The target is the bacillithiol system protein YtxJ from Fodinibius.

Target sequence: MGLFDSIKGAFSGPEPADCWHVLEKPEEVSDVAEASRTSPQLIYKHSYRCATCLFARQRIEDIADDIRKKATLHFVDVLARRPVSDRITEMLAVRHESPQLLLLYRGKVVWHASHGAIKADAVLSELKKLDVPVDT

Starting nanobody, numbered sequentially along the chain: QVQLQESGGGLVQPGGSLRLSCAASGSILSNYPMGWYRQAPGKQRELVAAIDEDGNPPYADSVKGRFTISRDNAKNTVYLQMNSLKPEDTAVYYCTAINLLRSGWYWGQGTQVTVSS

Backbone model:
């Protein structure tokens, strides 16, 4: 039993915000890669035991509205969903880190960042580089 | 059950220092992050500093170099040393801890820090 109710409103708690599509099963990683063939996909690996992850998550959530204009955001709890995290590493061939953000487009990882390199301006800049057609 | 008790807030002049303490009751947090958030009047809560079992705690850019978070595992206590305080640091400071329970996110009651000339 938690001693404090979740604070409603503008404050991020341990549960992912509504901007995330939470990945629960390793099969979903293949679905994300397939979706990336036509639309950019961001996969964020989060550890609830990692202080740096708290900051990285906050940075991403602060710009989520801008991100979602171009990309779908996916959240992985790497402790509770180890098979999902392992599948990402196996399929996308990027060494596992947490926090880690991977940008997929056209079935490939086109950019990734870990730890302090996960910055709002870097994410938005990488999304801008992708020449994604508006509604084809 | 877990309770967090903050202490060490107060009124201080610009350039001064304060040390906040957060004592956690129970043995809840050996491997999970603890942190400090602050909320100034009319603003959203802001993550200031966090610490886990690694030795390199992250900080908000606005406090980096001035604030230091530390942890005494024997006392189940987290500290925030705040140096070179500015009026912009005026806020209620909240201690927080991540609970292993599925929906747990724990907050203290907060301690007021006021930096005023």
């Amino acid at each position: 039993m938690g001693l404090f109710d979740s604070i409603k409103g503008a404050f991020s708690g341990p549960e992912p915000a509504d901007c995330w599509h939470v990945l629960e099963k390793p099969e979903e990683v293949s679905d994300v890669a397939e979706a990336s063939r036509t639309s950019p996909q961001l996969i964020y690996k989060h550890s609830y035991r990692c202080a740096t992850c708290l900051f990285a998550r906050q940075r991403i959530e602060d710009i989520a509205d801008d991100i979602r204009k171009k990309a779908t955001l996916h959240f992985v709890d790497v402790l509770a969903r180890r098979p999902v995290s392992d599948r990402i590493t196996e399929m996308l061939a990027v060494r596992h880190e947490s926090p880690q953000l991977l940008l997929l487009y056209r079935g490939k990882v086109v950019w990734h960042a870990s730890h302090g390199a996960i910055k709002a301006d870097a994410v938005l800049s990488e999304l801008k580089k992708l020449d994604v057609p508006v509604d084809t | 059950q877990v309770q967090l008790q903050e202490s060490g807030g107060g009124l201080v002049q610009p350039g001064g220092s304060l040390r906040l303490s957060c004592a956690a009751s129970g043995s809840i947090l050996s491997n999970y992050p603890m942190g400090w958030y602050r909320q100034a009047p009319g603003k959203q809560r802001e993550l200031v500093a966090a610490i886990d079992e690694d030795g390199n705690p992250p900080y908000a850019d606005s406090v980096k170099g001035r604030f230091t978070i530390s942890r005494d595992n024997a006392k189940n206590t987290v500290y925030l040393q705040m140096n070179s305080l500015k009026p912009e640091d005026t806020a209620v400071y909240y201690c927080t801890a991540i609970n292993l329970l599925r929906s747990g996110w724990y907050w203290g009651q907060g301690t007021q820090v006021t930096v005023s000339s």

Every structure here is a model, and every verdict on binding is a prediction drawn from it, not a measurement.

The first step is R102V, which is predicted to be neutral for affinity. Arg102, in the nanobody's CDR3, only grazes the target's Glu15, and valine makes no lasting contact. In this pose the long, charged side chain seems to contribute little. Arginine stays.

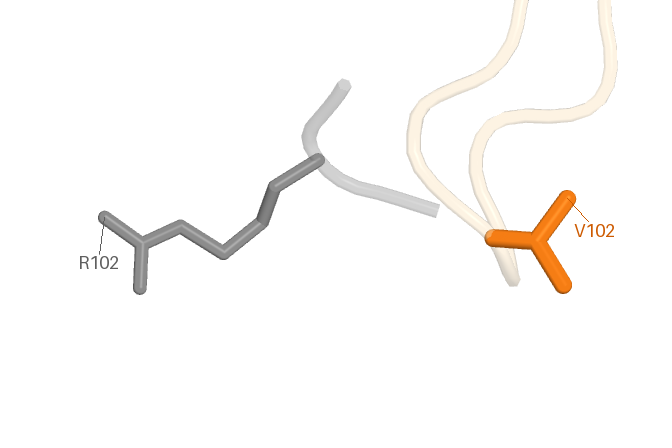
R102V with the old binder overlaid on the new pose; close-ups show old side chains in gray, new ones in orange and target residues in blue, though none is near enough to draw here. In every panel, a dashed line is a polar contact in that particular model; the description keeps to bonds found in a majority of the models.

Once Y106D is made, the modelled interaction is about as strong as in the best design so far. Neither tyrosine nor aspartate at this CDR3 position holds a steady contact with the target, which may be why such a different side chain is tolerated. The pose shifts, and the edit is set aside.

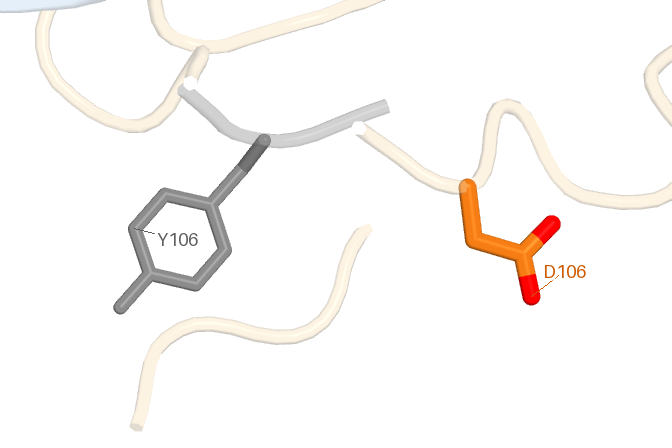
Y106D with the old binder overlaid on the new pose and no target residue close enough to appear.

The binder bearing P58S is predicted to stick less well than the best design so far. Pro58, in CDR2, rests against Ala51 and Phe55 on a target helix. Serine keeps only Phe55, and the binder's Asp52 also loses its packing and backbone hydrogen bond with Ala51. Proline's rigid, nonpolar ring may both cover the helix and hold CDR2 in shape, so it remains.

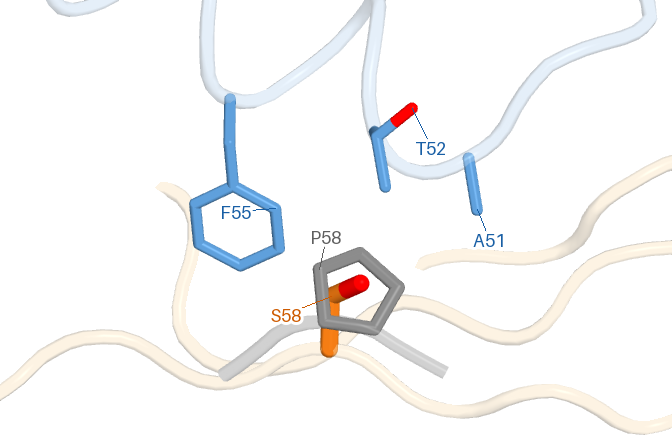
P58S beside the target's Ala51, Thr52 and Phe55.

Next come L100S and W105Y together, both in CDR3, and the pair gives a stronger predicted binder. Leu100 has no stable contact, while serine brushes the target's Tyr48. Trp105 lies against Gly13, Pro14 and Leu54, whereas tyrosine only skims Ala10, Pro14 and Arg57. The pose moves, and the binder's Pro58 picks up Thr52. These light contacts don't readily explain the gain, and neither edit can be credited alone. Both are carried forward.

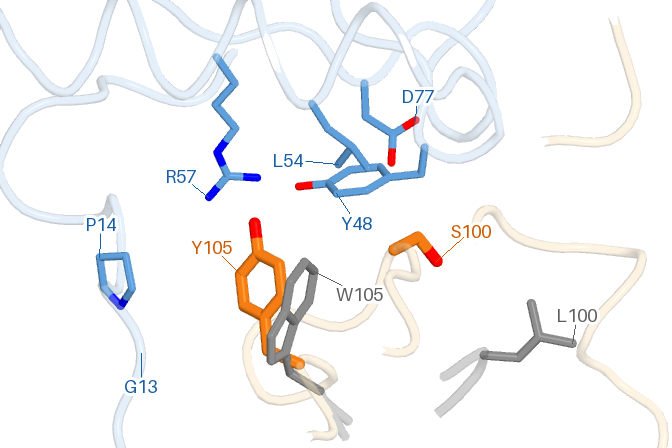
W105Y and L100S, with target residues including Gly13, Pro14, Tyr48, Leu54 and Arg57.

D52E is classed as neutral for predicted affinity. In CDR2, Asp52 sits against the target's Ala51 and hydrogen-bonds to its backbone. Glutamate does the same and also reaches Cys50, with some movement of the pose. Backbone NH groups near the start of a helix are good partners for a carboxylate, and either length seems to serve. Aspartate is kept.

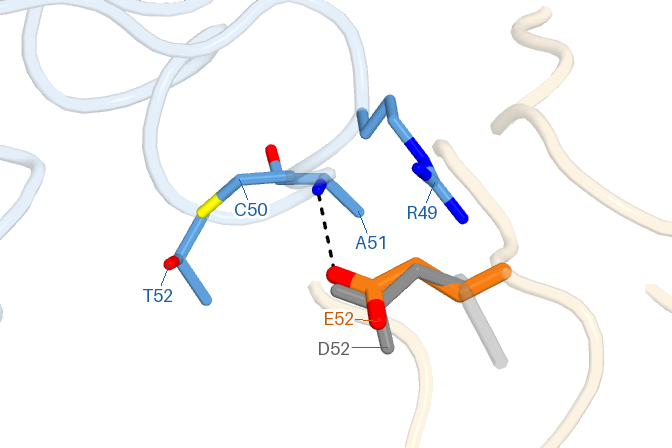
D52E next to the target's Arg49, Cys50, Ala51 and Thr52.

With P33I in place, the computed interaction strengthens. Pro33, in CDR1, touches the target's Tyr48, Arg49, Cys50 and Ala51, where a loop runs into the helix. Isoleucine keeps them all and extends to Leu54, so its branched, hydrophobic side chain probably fills the spot more fully. As the pose adjusts, the framework joins in: Tyr37 meets the target's Gly13, and Gln44 lies against Phe11 and hydrogen-bonds to the backbone of Ala10. This becomes the best design so far.

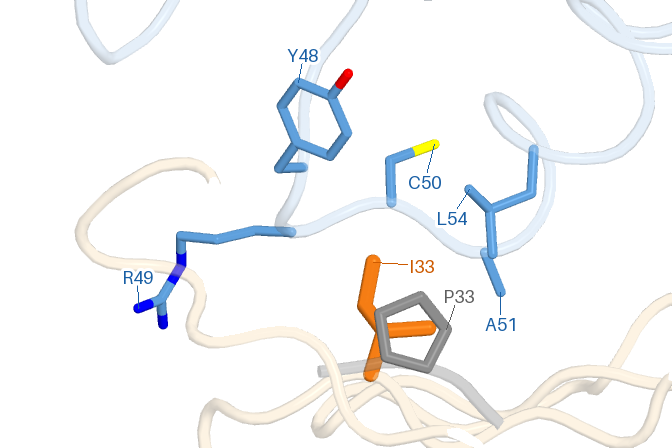
P33I among the target's Tyr48, Arg49, Cys50, Ala51 and Leu54.

A binder carrying P58A is expected to hold the target more weakly than the best design so far. Alanine touches the same Ala51, Thr52 and Phe55 as proline, yet the pose shifts. The binder's Ile33 slips off Ala51, Tyr37 leaves Gly13, and Gln44 loses its hydrogen bond. As with serine, the losses extend beyond the edited site, suggesting that proline's stiffness matters as well as its surface. The edit is dropped.

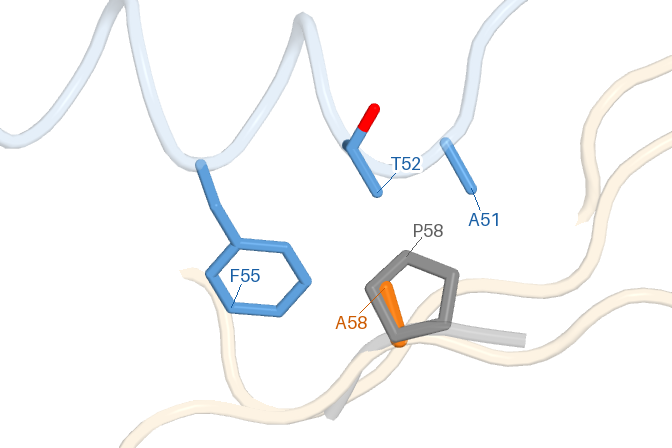
P58A against the target's Ala51, Thr52 and Phe55.

As a variant of the best design so far, E53R is a far weaker predicted binder. Glu53, in CDR2, makes only glancing contact with the target's Arg49, but their charges are complementary. Arginine puts like charges near each other and finds no steady partner, so repulsion is a plausible cause. In the altered pose, the binder's Ser103 gains a hydrogen bond to the backbone of Phe11, while Tyr37 and Gln44 let go of Gly13, Ala10 and Phe11. Glutamate stays.

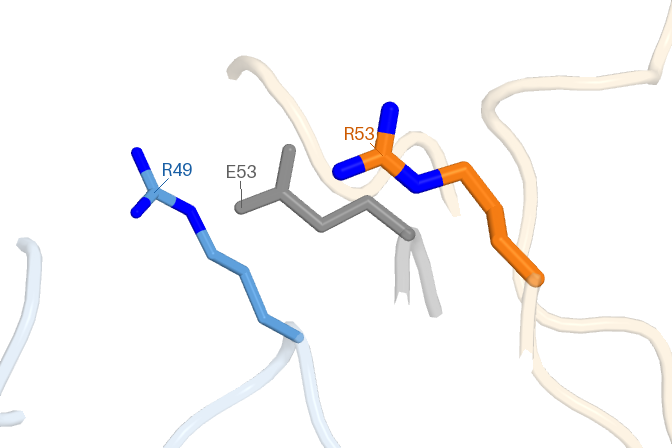
E53R and the target's Arg49.

D52E returns alongside Y59L, and the predicted effect on affinity is neutral. Glu52 again keeps the backbone hydrogen bond to the target's Ala51 and adds Cys50. At position 59, also in CDR2, tyrosine and leucine alike only brush Phe55. Elsewhere the binder's Ser103 settles against Tyr48 as Gln44 releases Ala10 and Phe11, changes that may offset each other. Neither edit is adopted.

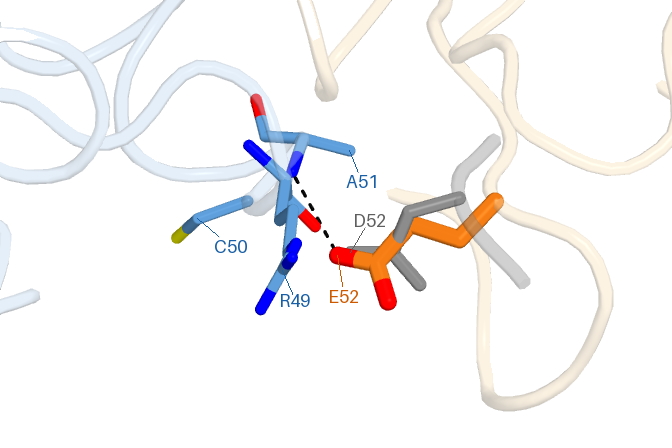
D52E, from the pair with Y59L, near the target's Arg49, Cys50 and Ala51.

Making I33F sharply undermines the modelled interaction. Isoleucine contacts the target from Tyr48 through Ala51, plus Leu54, but phenylalanine retains just Tyr48 and Leu54. The pose changes, and the binder's Tyr37 and Gln44 lose their hold on Gly13, Ala10 and Phe11. The site appears to have room for a little more than proline, but not for a broad, flat ring. Ile33 is retained.

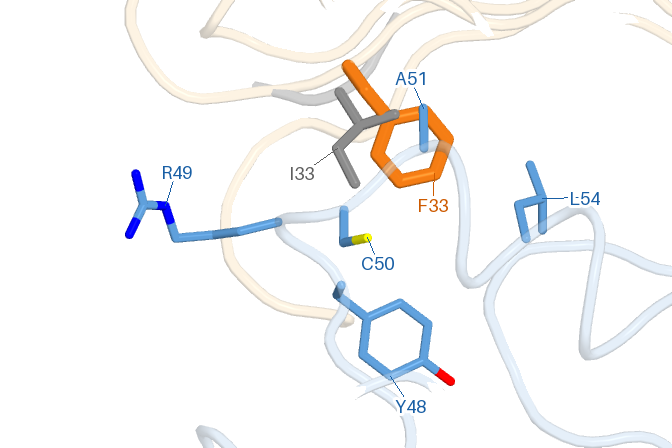
I33F with the target's Tyr48, Arg49, Cys50, Ala51 and Leu54.

The binder with A50M is predicted to stick worse than the best design so far. Its Ala50, in CDR2, sits against the target's Ala51, whereas methionine reaches over to Leu54 and Phe55. Those are suitable hydrophobic partners, but the longer side chain seems to push the binder out of position. Although Tyr105 gains Gly13, Ile33 loses Tyr48, Tyr37 loses Gly13, and the hydrogen bond from Gln44 breaks. Alanine stays.

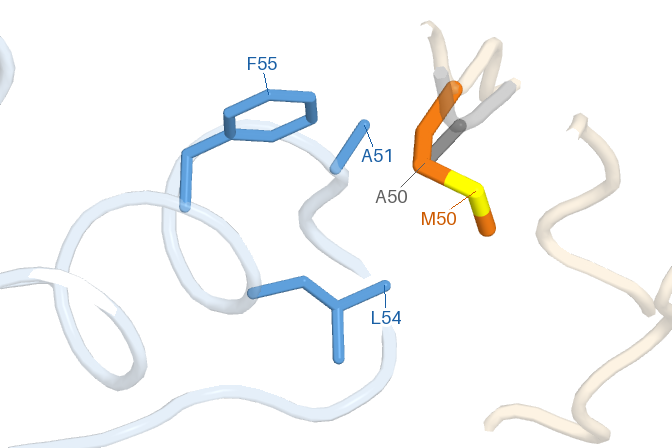
A50M facing the target's Ala51, Leu54 and Phe55.

I98V, in CDR3, yields a stronger predicted binder than the best design so far. Isoleucine contacts the target's Pro14, Tyr48 and Leu54, and the shorter valine gives up Leu54. The binder also loses Gln44's hydrogen bond and Ala50's contact with Ala51. In exchange, Tyr37 meets Ser12, Arg45 hydrogen-bonds to the Ser12 backbone, and Thr96 rests on Pro14. Removing a methyl group may let the target's N-terminal loop settle closer to the nanobody. Val98 is carried forward.

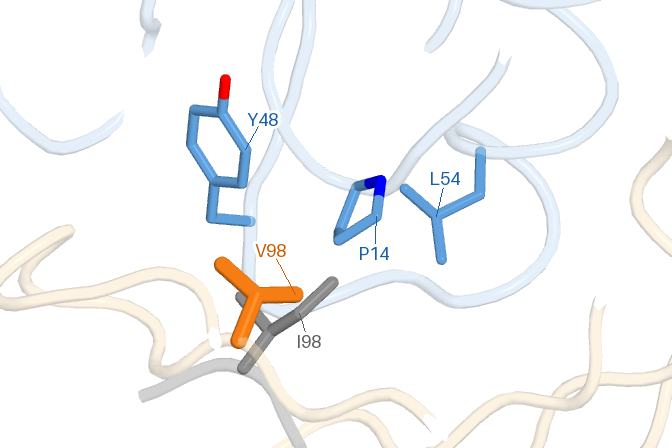
I98V with the target's Pro14, Tyr48 and Leu54.

The combination of P58I and S100W is classed as strongly reducing predicted affinity. Ser100 by now nestles against the target's Tyr48 and Arg49. Tryptophan lands somewhere quite different, on Thr52, Phe55, Ala56, Arg59, His115 and Gly116, with a hydrogen bond from its backbone to His115. Ile58 keeps Phe55 but trades Ala51 and Thr52 for Leu54 and Gln58. In this rearranged pose, the binder's Ile33 loses Tyr48 and Cys50, and Asp52 loses its hydrogen bond. The new contacts apparently cannot replace the old ones, though the blame can't be divided between the edits. Both are discarded.

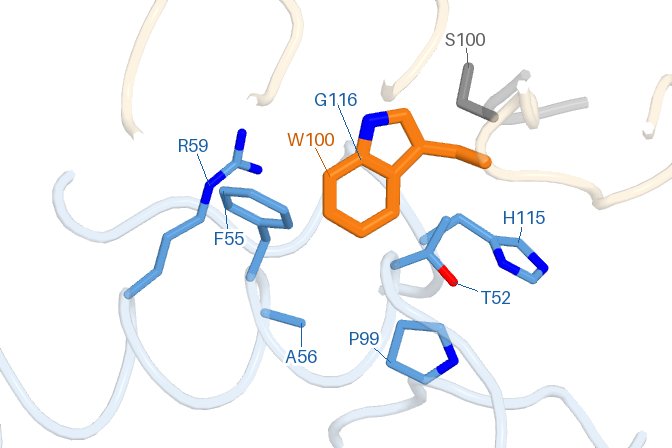
S100W with the old binder overlaid on the new pose, and target residues including Thr52, Phe55, Arg59 and His115.

Once P58G is introduced, the predicted interaction weakens. Glycine has no side chain to lay on the target's helix, so it loses Ala51 and only skims Thr52 and Phe55. The binder's Ile33 gains Leu54, but Asp52 comes away from Ala51, hydrogen bond included, just as it does with serine. This again fits the idea that proline braces CDR2, and Pro58 stays.

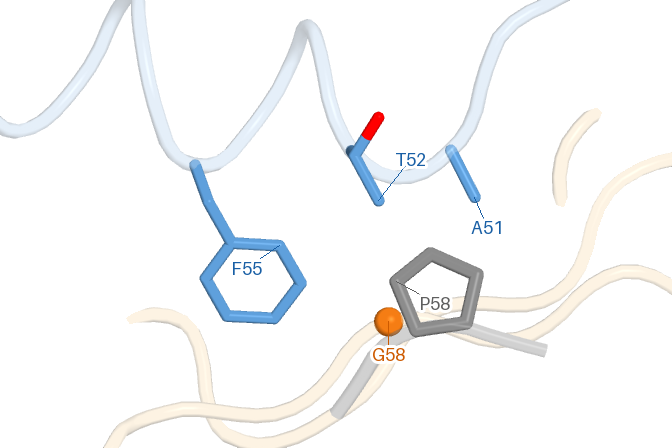
P58G beside the target's Ala51, Thr52 and Phe55.

The binder bearing I51L and Y105W is expected to stick far less well than the best design so far. At position 51 in CDR2, both isoleucine and leucine hardly touch the target's Ala51. Tyr105 now lies along Pro14, Glu15 and Pro16 and hydrogen-bonds to Tyr48, while tryptophan contacts only Gly13 and Pro14. The pose shifts, bringing the binder's Ile33 onto Leu54 and Ala50 onto Ala51, but Tyr37 loses Ser12 and Gly13, including a backbone hydrogen bond. Losing tyrosine's hydroxyl could account for some of the drop, but I51L may also contribute. Neither is kept.

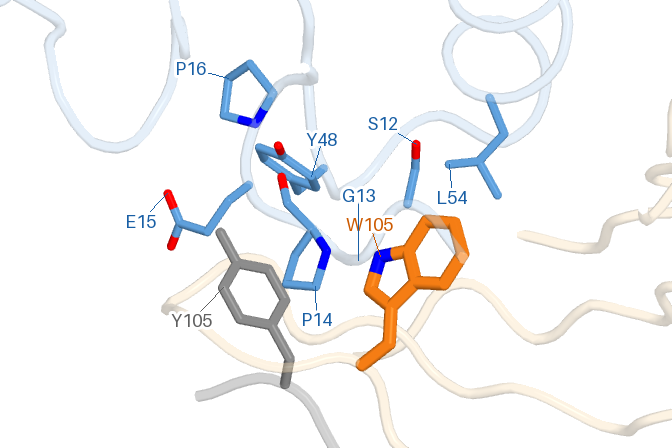
Y105W with the target's Ser12 through Pro16, Tyr48 and Leu54.

The best design overall carries P33I, I98V, L100S and W105Y. It is predicted to bind far better than the starting nanobody, and its interface is modelled with confidence.

Final sequence: QVQLQESGGGLVQPGGSLRLSCAASGSILSNYIMGWYRQAPGKQRELVAAIDEDGNPPYADSVKGRFTISRDNAKNTVYLQMNSLKPEDTAVYYCTAVNSLRSGYYWGQGTQVTVSS

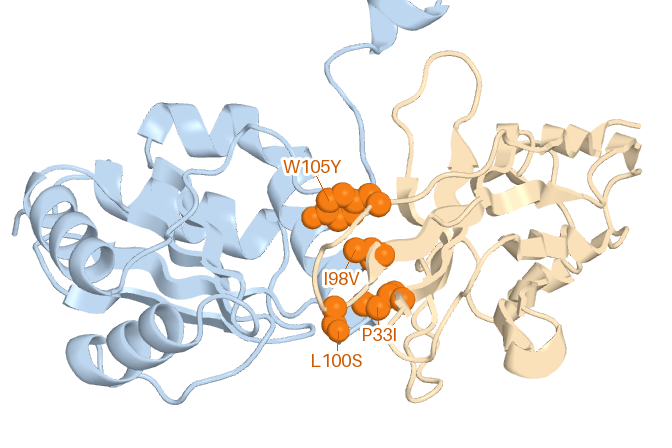
The final complex, with the target in pale blue, the binder in pale orange and the side chains that differ from the start as orange spheres.

The predictions favor a binder that holds both the target's stretch from Tyr48 to Phe55 and its N-terminal loop. On the first, they favor a branched aliphatic residue at binder position 33, a small one at 50 and proline at 58, with the framework's Leu47 covering Leu54 and Phe55. Either aspartate or glutamate at 52 can bond to the target's Ala51 backbone. Glu53 forms a salt bridge with Arg49 in the final model, as does Arg102 with Asp77, although position 102 tolerates valine in the starting design.

The N-terminal loop is held by the framework's Tyr37, Arg45 and Trp107, together with Thr96, Val98 and Tyr105 in CDR3, the last two also reaching the target's Tyr48. Compact valine is preferred at 98, and serine at 100 and tyrosine at 105 are favored as a pair.

The models argue against replacing Pro58, putting a positive charge at 53, or adding an aromatic ring at 33 or a long side chain at 50. Tryptophan at 100 or 105 also fares poorly, though each is introduced only alongside another edit. Overall, they favor side chains just large enough to fit while leaving both target patches engaged.